Mutations of a minibinder against a carboxymuconolactone decarboxylase family protein

Target sequence: MTPSRPPVASLDTDAVPLHGGGTKDATERVDMDYTEHLRRLSIDAPGPEDRAATSDSLVDAKTRALVRLGALIAVSAAEASIHREVDEAVAAGAQASEVVGVLDSVMPLVGRACIVKASSKVASALGVELDLY

Starting binder sequence: SAEERRARRIPYLLRRIRDLRRRIRAGNGEDIAALKREMAAAVEELASYIGDDDELVRLYRALLAA

In silico complex, binder last:
Amino acid sequence: MTPSRPPVASLDTDAVPLHGGGTKDATERVDMDYTEHLRRLSIDAPGPEDRAATSDSLVDAKTRALVRLGALIAVSAAEASIHREVDEAVAAGAQASEVVGVLDSVMPLVGRACIVKASSKVASALGVELDLY
Amino acid sequence: SAEERRARRIPYLLRRIRDLRRRIRAGNGEDIAALKREMAAAVEELASYIGDDDELVRLYRALLAA
């Protein structure tokens, strides 16, 4: 007769995380709330992909912001995107006159009509309201 | 870090100044003097990050003085 009394294991040191109520079915897909995703797109909210653009770039942050602003002007981007990029440019050390200068710099490529349309978005981004009658 | 806080605060302050400017110009039902005080505080914090010689800082200070 052999009493089987194994040594007491000291396993109480394991921290058991509190199990949340969140569970997934076997599909494992994380459904995105598409209405929230759409809302974030409509205001150009930052996403995970934006972080990769700031790593060890050959182009400094000010130059990158001004180049991106030029591209946004060329594609007639929404005002929200223009606002965000102007804010990034100023945060990176761009002067207001340099932001305005992007309009002149890209005009030969995109045409005067495109620049006239973009100018009001840039003015709004700088907080310079254009008085209209 | 201080640099990380600066990077978050500058875009926030620019958005806040833009909103306050819009509300001051609209003039509808709000205390304009209080809005101008809020804008002045935001402009002074912005200037602490980007400098007194920044063209936007100078513009906003001029607009508040008018």

The target is a carboxymuconolactone decarboxylase family protein, and the site spans two of its segments. One comprises helical residues H83, D87, E88, V90 and A91, loop residues A94 and Q95, and helical A96 and S97. The other runs from helical S124, A125 and L126 into a loop at G127, V128 and E129. The 66-residue binder meets this surface mainly through its first and third helices.

All structures here are computer models, and the binding effects are predicted from them rather than measured. Every mutation is in the binder. Each mutant is made from and compared with the baseline, the best design up to that point, which is initially the starting sequence.

The first mutant, L56F, enlarges a third-helix leucine that rests against target V90, A96 and L126. The resulting complex is predicted to be far looser than with the baseline, and the leucine is kept. The phenylalanine reaches the same residues and also target Q95, while binder E55 gains packing against target S97. These contacts do not explain the loss, although the rigid ring may fit the space less well than leucine.

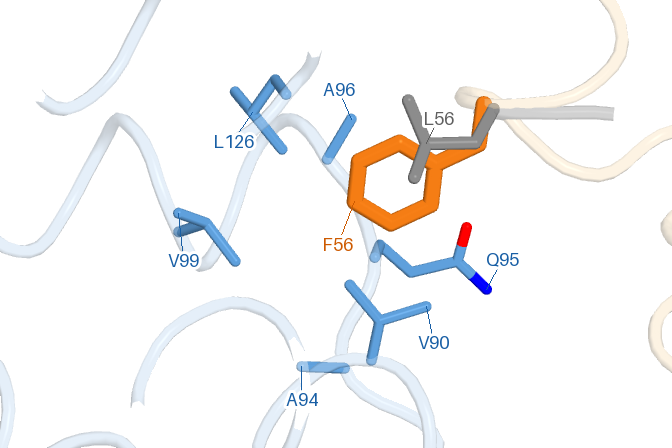
L56F among target V90, A94, Q95, A96, V99 and L126, with the old side chain in gray, the new one in orange and target residues in blue. Here and below, any dashes link polar atoms that lie close in one sampled model; only those that persist from model to model count as bonds in the text.

D54N and A62E are introduced together. Binder D54, in the loop before the third helix, hydrogen-bonds to target Q95, whereas A62, within that helix, has no stable target contact. This form of the binder is expected to grip the target about as tightly as the baseline, and neither mutation is retained. The asparagine only grazes target A94 and Q95, and the glutamate finds no lasting partner, suggesting that the aspartate's hydrogen bond is dispensable.

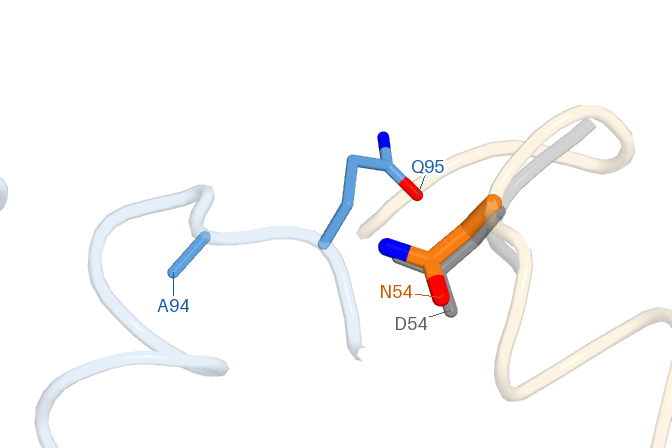
D54N beside target A94 and Q95.

E55T shortens a third-helix glutamate that lies against target Q95, hydrogen-bonds to it through the binder backbone, and bonds to both the side chain and backbone of target S97. If the binder takes on E55T, its predicted engagement is severely impaired, so the baseline stands. The mutant cannot be placed reliably on the target. Threonine probably lacks the reach and charge needed to reproduce the bonds to S97.

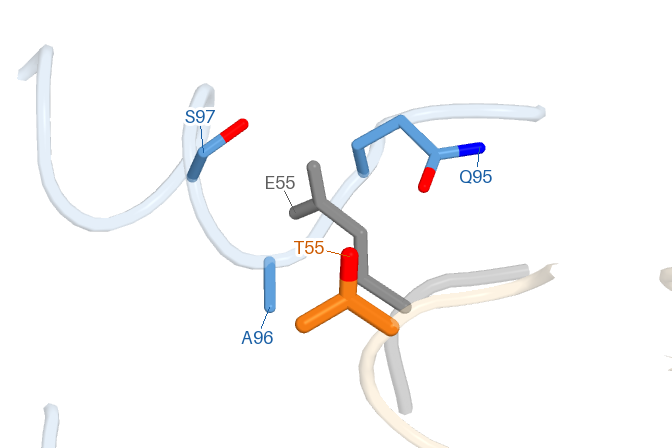
E55T with target Q95, A96 and S97.

The next mutant combines R21F with L56D. Binder R21, in the first helix, brushes target G127 and E129, while binder L56 covers target V90, A96 and L126. The pair pushes predicted binding sharply downward and is discarded. No dependable bound arrangement emerges. Placing a carboxylate against a nonpolar patch is a plausible cause, but its effect cannot be separated from that of R21F.

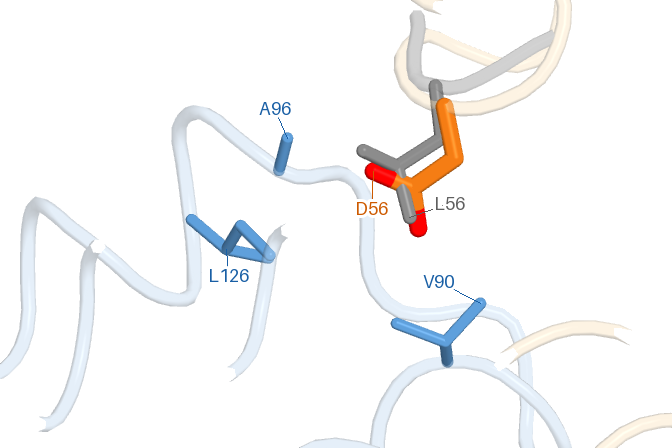
L56D, laid onto the earlier design's pose, with target V90, A96 and L126.

K36R exchanges one positive side chain for another at a second-helix position with no persistent target contact. With it in place, the binder is predicted to bind about the same, and the baseline is unchanged. The arginine also stays out of the interface, which probably explains the indifference.

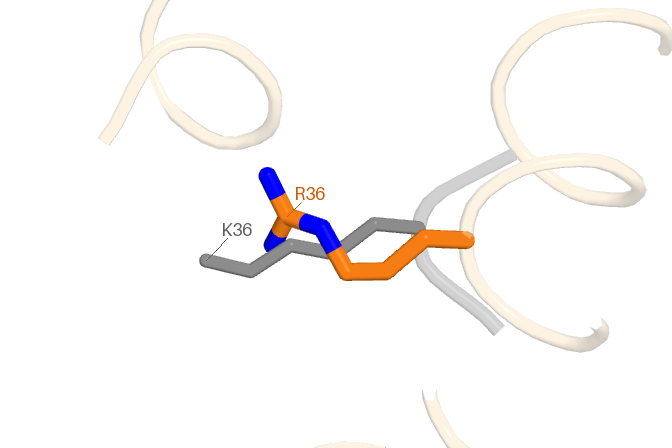
K36R, with no target residue close enough to be drawn.

E55Q substitutes an amide for the carboxylate of the glutamate that engages target Q95 and S97. The modelled complex is much looser than with the baseline, and the glutamate stays. The mutant has no well-defined position on the target. Because glutamine has nearly the same length and shape, reach alone seems insufficient. A charged carboxylate is a stronger hydrogen-bond acceptor, which would suit the hydroxyl and backbone NH of target S97.

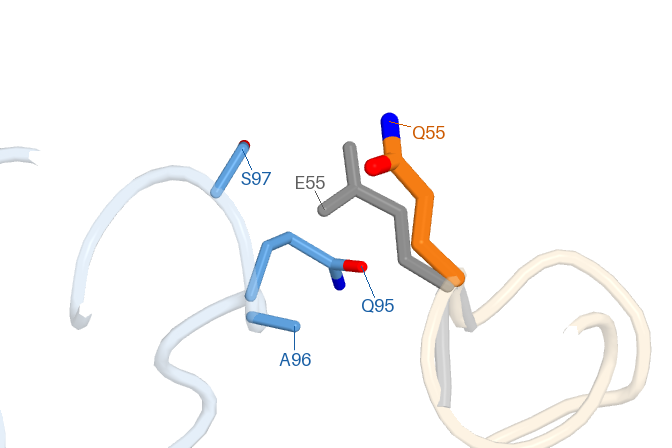
E55Q, superimposed on the earlier design's pose, with target Q95, A96 and S97.

P11D replaces a first-helix proline that sits against target A91. The P11D form is predicted to grip the target far less tightly and is set aside. Its bound orientation is uncertain. Proline is often unfavorable inside a helix, but here it offers a compact nonpolar surface, whereas aspartate may be repelled by nearby target D87.

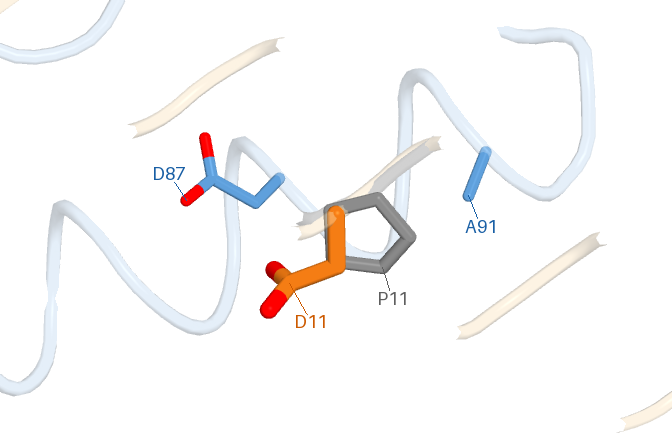
P11D, laid onto the earlier design's pose, with target D87 and A91.

I10V removes one carbon from the neighboring first-helix residue, which also contacts target A91. If the binder takes on I10V, its engagement is expected to be enhanced, and this mutant becomes the baseline. The valine contacts both target V90 and A91, and binder R6 gains a hydrogen bond to the backbone of target A91. The smaller side chain may let the two helices settle together more closely.

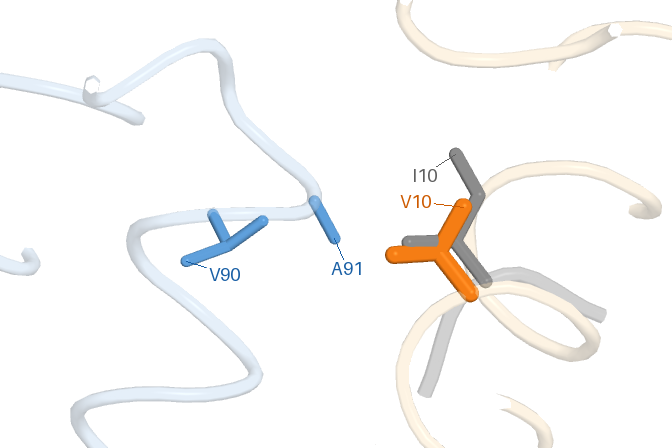
I10V with target V90 and A91.

R25Y alters a residue late in the first helix that, in this baseline, forms a salt bridge with target E129. The mutation pushes computed binding downward and is not adopted. The binder sits differently, with the tyrosine hydrogen-bonding to target D87 and lying against target V90 and L126. These new contacts apparently do not compensate for giving up the salt bridge and the earlier arrangement.

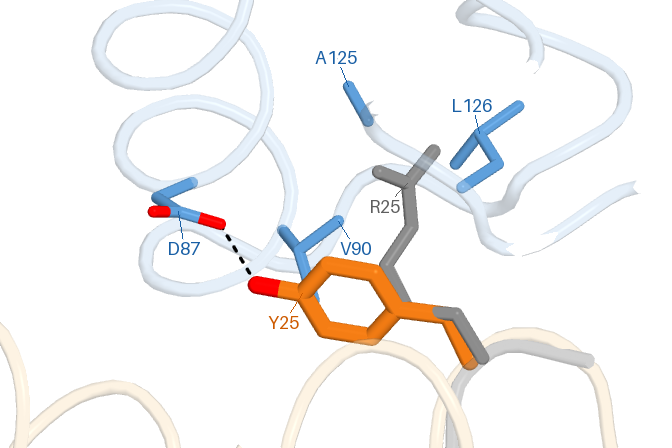
R25Y, with the old binder laid onto the new pose, beside target D87, V90, A125 and L126.

I50M changes a second-helix isoleucine that makes only marginal contact with target V90. With methionine in place, predicted binding is far worse, and the isoleucine remains. The methionine now presses against target V90, while binder V10 loses its own contact there. The longer side chain may therefore displace a more useful interaction.

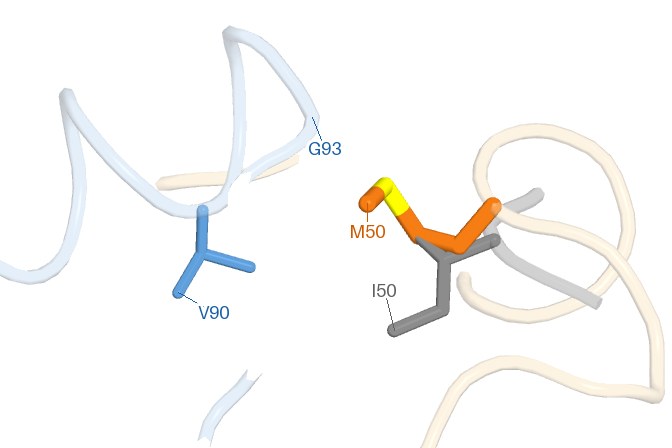
I50M near target V90 and G93.

R18Y replaces a first-helix arginine that forms a salt bridge with target D87, lies along target H83 and A125, and hydrogen-bonds to the backbone of A125. The complex is expected to be far looser than with the baseline, so the mutation is dropped. No reliable binding geometry is found. Tyrosine lacks the positive charge and flexible reach that probably allow arginine to link the two segments of the site.

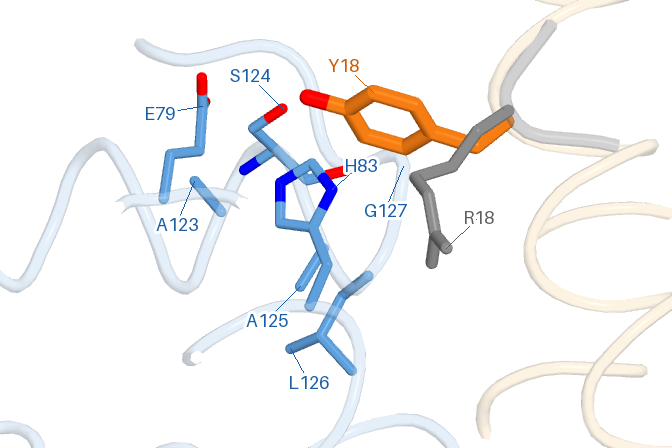
R18Y, overlaid on the earlier design's pose, with target E79, H83 and A123 through G127.

Y60L removes a third-helix tyrosine that hydrogen-bonds to the backbone of target L126. The Y60L form is predicted to hold the target about as tightly, and the baseline keeps its tyrosine. Leucine only skims target L126 and G127. The hydrogen bond may contribute little overall, perhaps because water can satisfy the same groups.

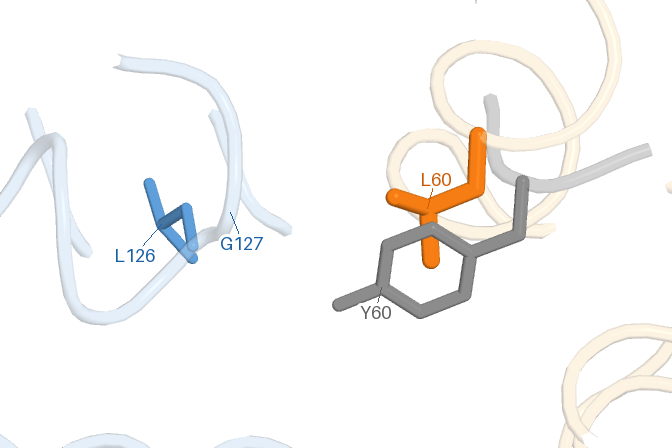
Y60L beside target L126 and G127.

L14Q and R25H together alter the first helix, where L14 rests on target D87 and V90 and R25 pairs with target E129. If the binder takes on both, its modelled engagement is greatly impaired, and neither is carried forward. The mutant lacks a well-determined bound position. Loss of nonpolar packing, loss of the salt bridge or both could be responsible.

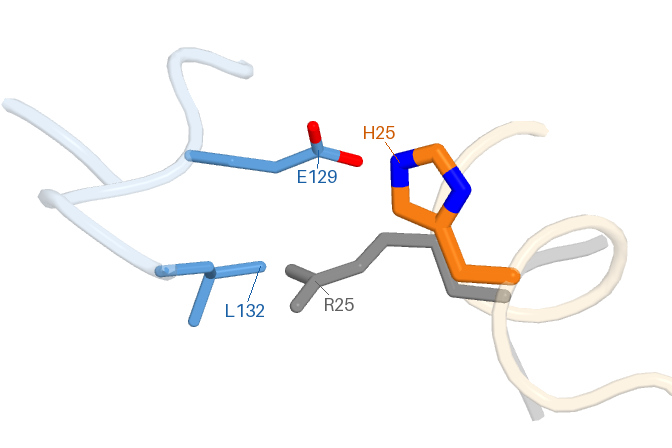
R25H, laid onto the earlier design's pose, with target E129 and L132.

L56F is now made in the baseline carrying I10V, where the leucine still contacts target V90, A96 and L126. It drives predicted binding steeply downward, and the leucine is again kept. This time no trustworthy placement is obtained. The agreement between the two backgrounds suggests that the patch suits the size and shape of leucine, and that being nonpolar is not enough.

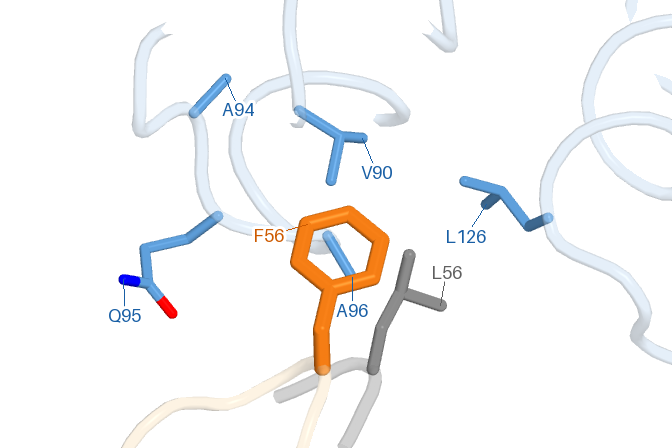
L56F with target V90, A94, Q95, A96 and L126.

The next mutant pairs R5E with D54N. Binder R5, early in the first helix, has no sustained target contact, and binder D54 hydrogen-bonds to target Q95. With both mutations in place, the binder is predicted to bind better and becomes the baseline. The glutamate likewise has no stable partner, the asparagine lightly touches target A94 and Q95, and binder P11 gains contact with target D87. The contacts offer no clear explanation. D54N was neutral alongside A62E, but neither of the present mutations is tested alone, so the gain belongs to the pair.

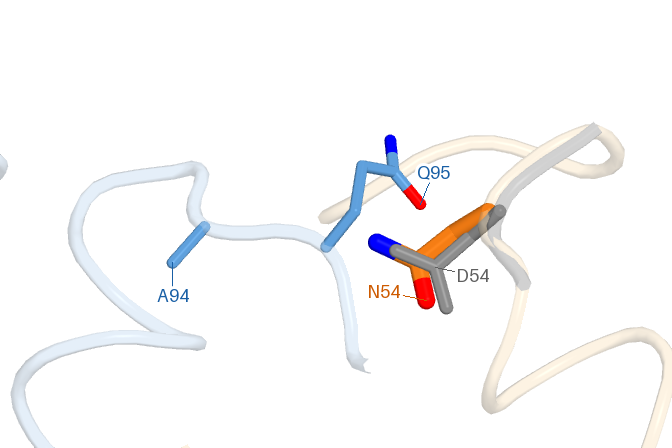
D54N with target A94 and Q95.

N54L makes this loop position nonpolar, replacing the asparagine at the edge of target A94 and Q95. The computed complex is far looser than with the baseline, and the asparagine is retained. Leucine settles against target G93, while binder V10 loses target V90 and binder P11 loses target D87 and A91. The new loop contact may shift the first helix out of place, a cost not seen with the small polar aspartate or asparagine.

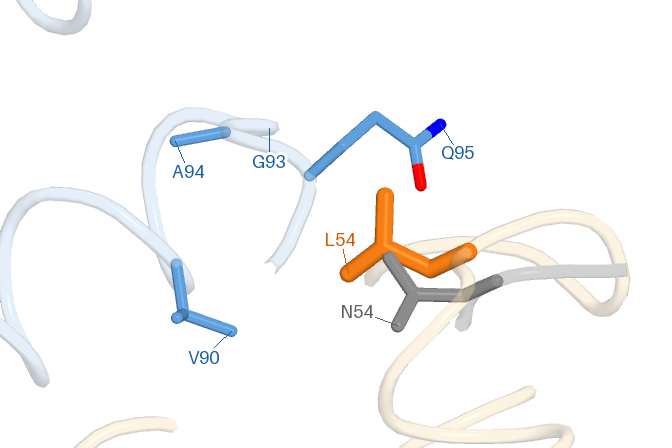
N54L with target V90, G93, A94 and Q95.

E55H places an imidazole ring where glutamate now contacts target Q95 and hydrogen-bonds to target Q95, A96 and S97. The E55H form is expected to grip less tightly and is not kept. Histidine rests against target A96 without those bonds. Elsewhere, binder R21 gains a hydrogen bond to the backbone of target G127, binder L59 and Y60 gain packing on G127, and Y60 loses its bond to target L126. These shifts might soften the loss relative to threonine and glutamine, but all three replacements point to a need for the carboxylate.

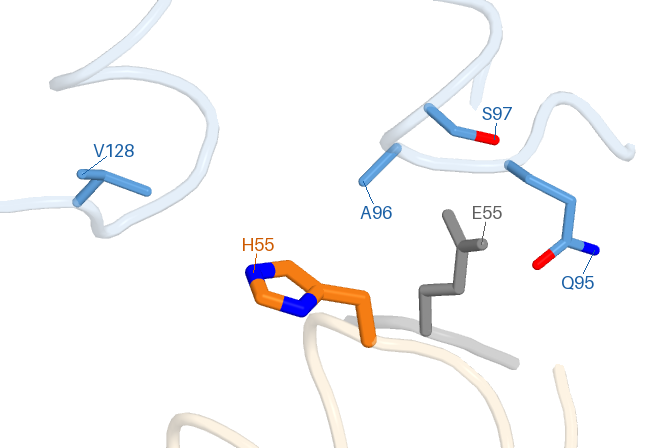
E55H with target Q95, A96, S97 and V128.

L63Q replaces a leucine near the end of the third helix that scarcely reaches target G127. If the binder takes on L63Q, its predicted engagement is enhanced, and the mutation joins the baseline. The glutamine hydrogen-bonds to the backbone of target G127, and binder R21 now both bonds to that backbone and lies against the glycine. Glycine leaves its peptide groups accessible, which probably makes an amide a better partner than a hydrocarbon.

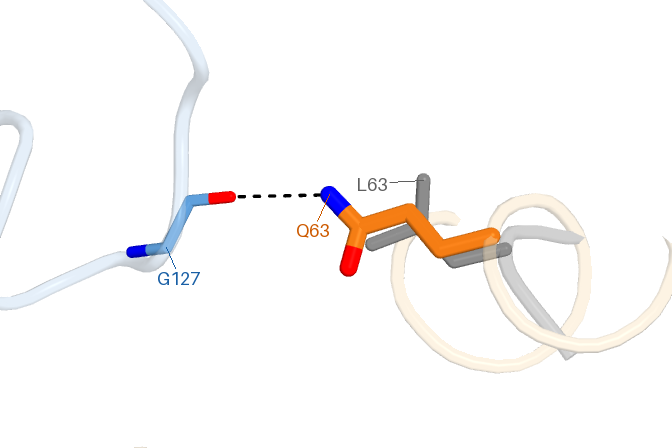
L63Q beside target G127.

The best design overall carries R5E, I10V, D54N and L63Q. It is predicted to bind far better than the starting design, and its interface is modelled with confidence.

Final binder sequence: SAEEERARRVPYLLRRIRDLRRRIRAGNGEDIAALKREMAAAVEELASYIGDDNELVRLYRAQLAA

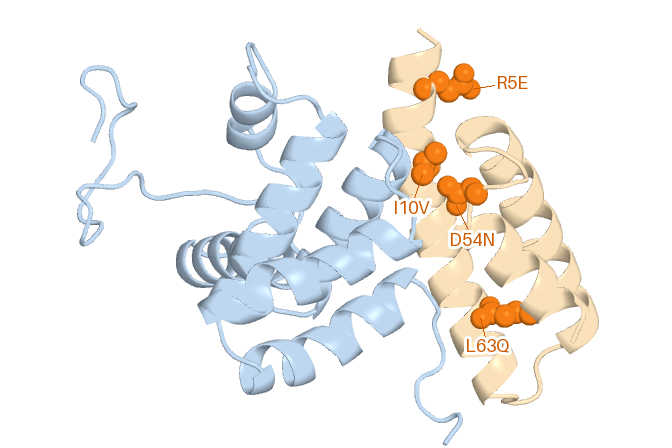
The whole final complex, with the target in pale blue, the binder in pale orange and the side chains that differ from the start as orange spheres.

The predictions favor a binder that covers target V90, A91, A96 and L126 with closely fitted nonpolar side chains. Valine is preferred to isoleucine at binder position 10, proline to aspartate at 11, and leucine to phenylalanine at 56. Binder L14 also lies on this surface, although its contribution is not isolated.

Around that patch, the predictions favor specific polar partners: arginine at binder position 18 for target D87 and the A125 backbone, glutamate at 55 for target Q95 through S97, and glutamine at 63 for the backbone of target G127. Binder R6 adds a bond to the backbone of target A91, and binder R21 engages target G127 and forms a salt bridge with target E129. Binder position 54 is best kept small and polar, with asparagine favored in combination with glutamate at 5. Positions 36 and 60 tolerate arginine and leucine, respectively.

The same predictions argue against removing the binder's charges at 18 and 55, introducing aspartate at 11, or placing tyrosine at 25, methionine at 50, leucine at 54 or phenylalanine at 56. Several of these mutations create a new contact while weakening predicted binding, so any added contact should be weighed against what it disturbs elsewhere in the interface.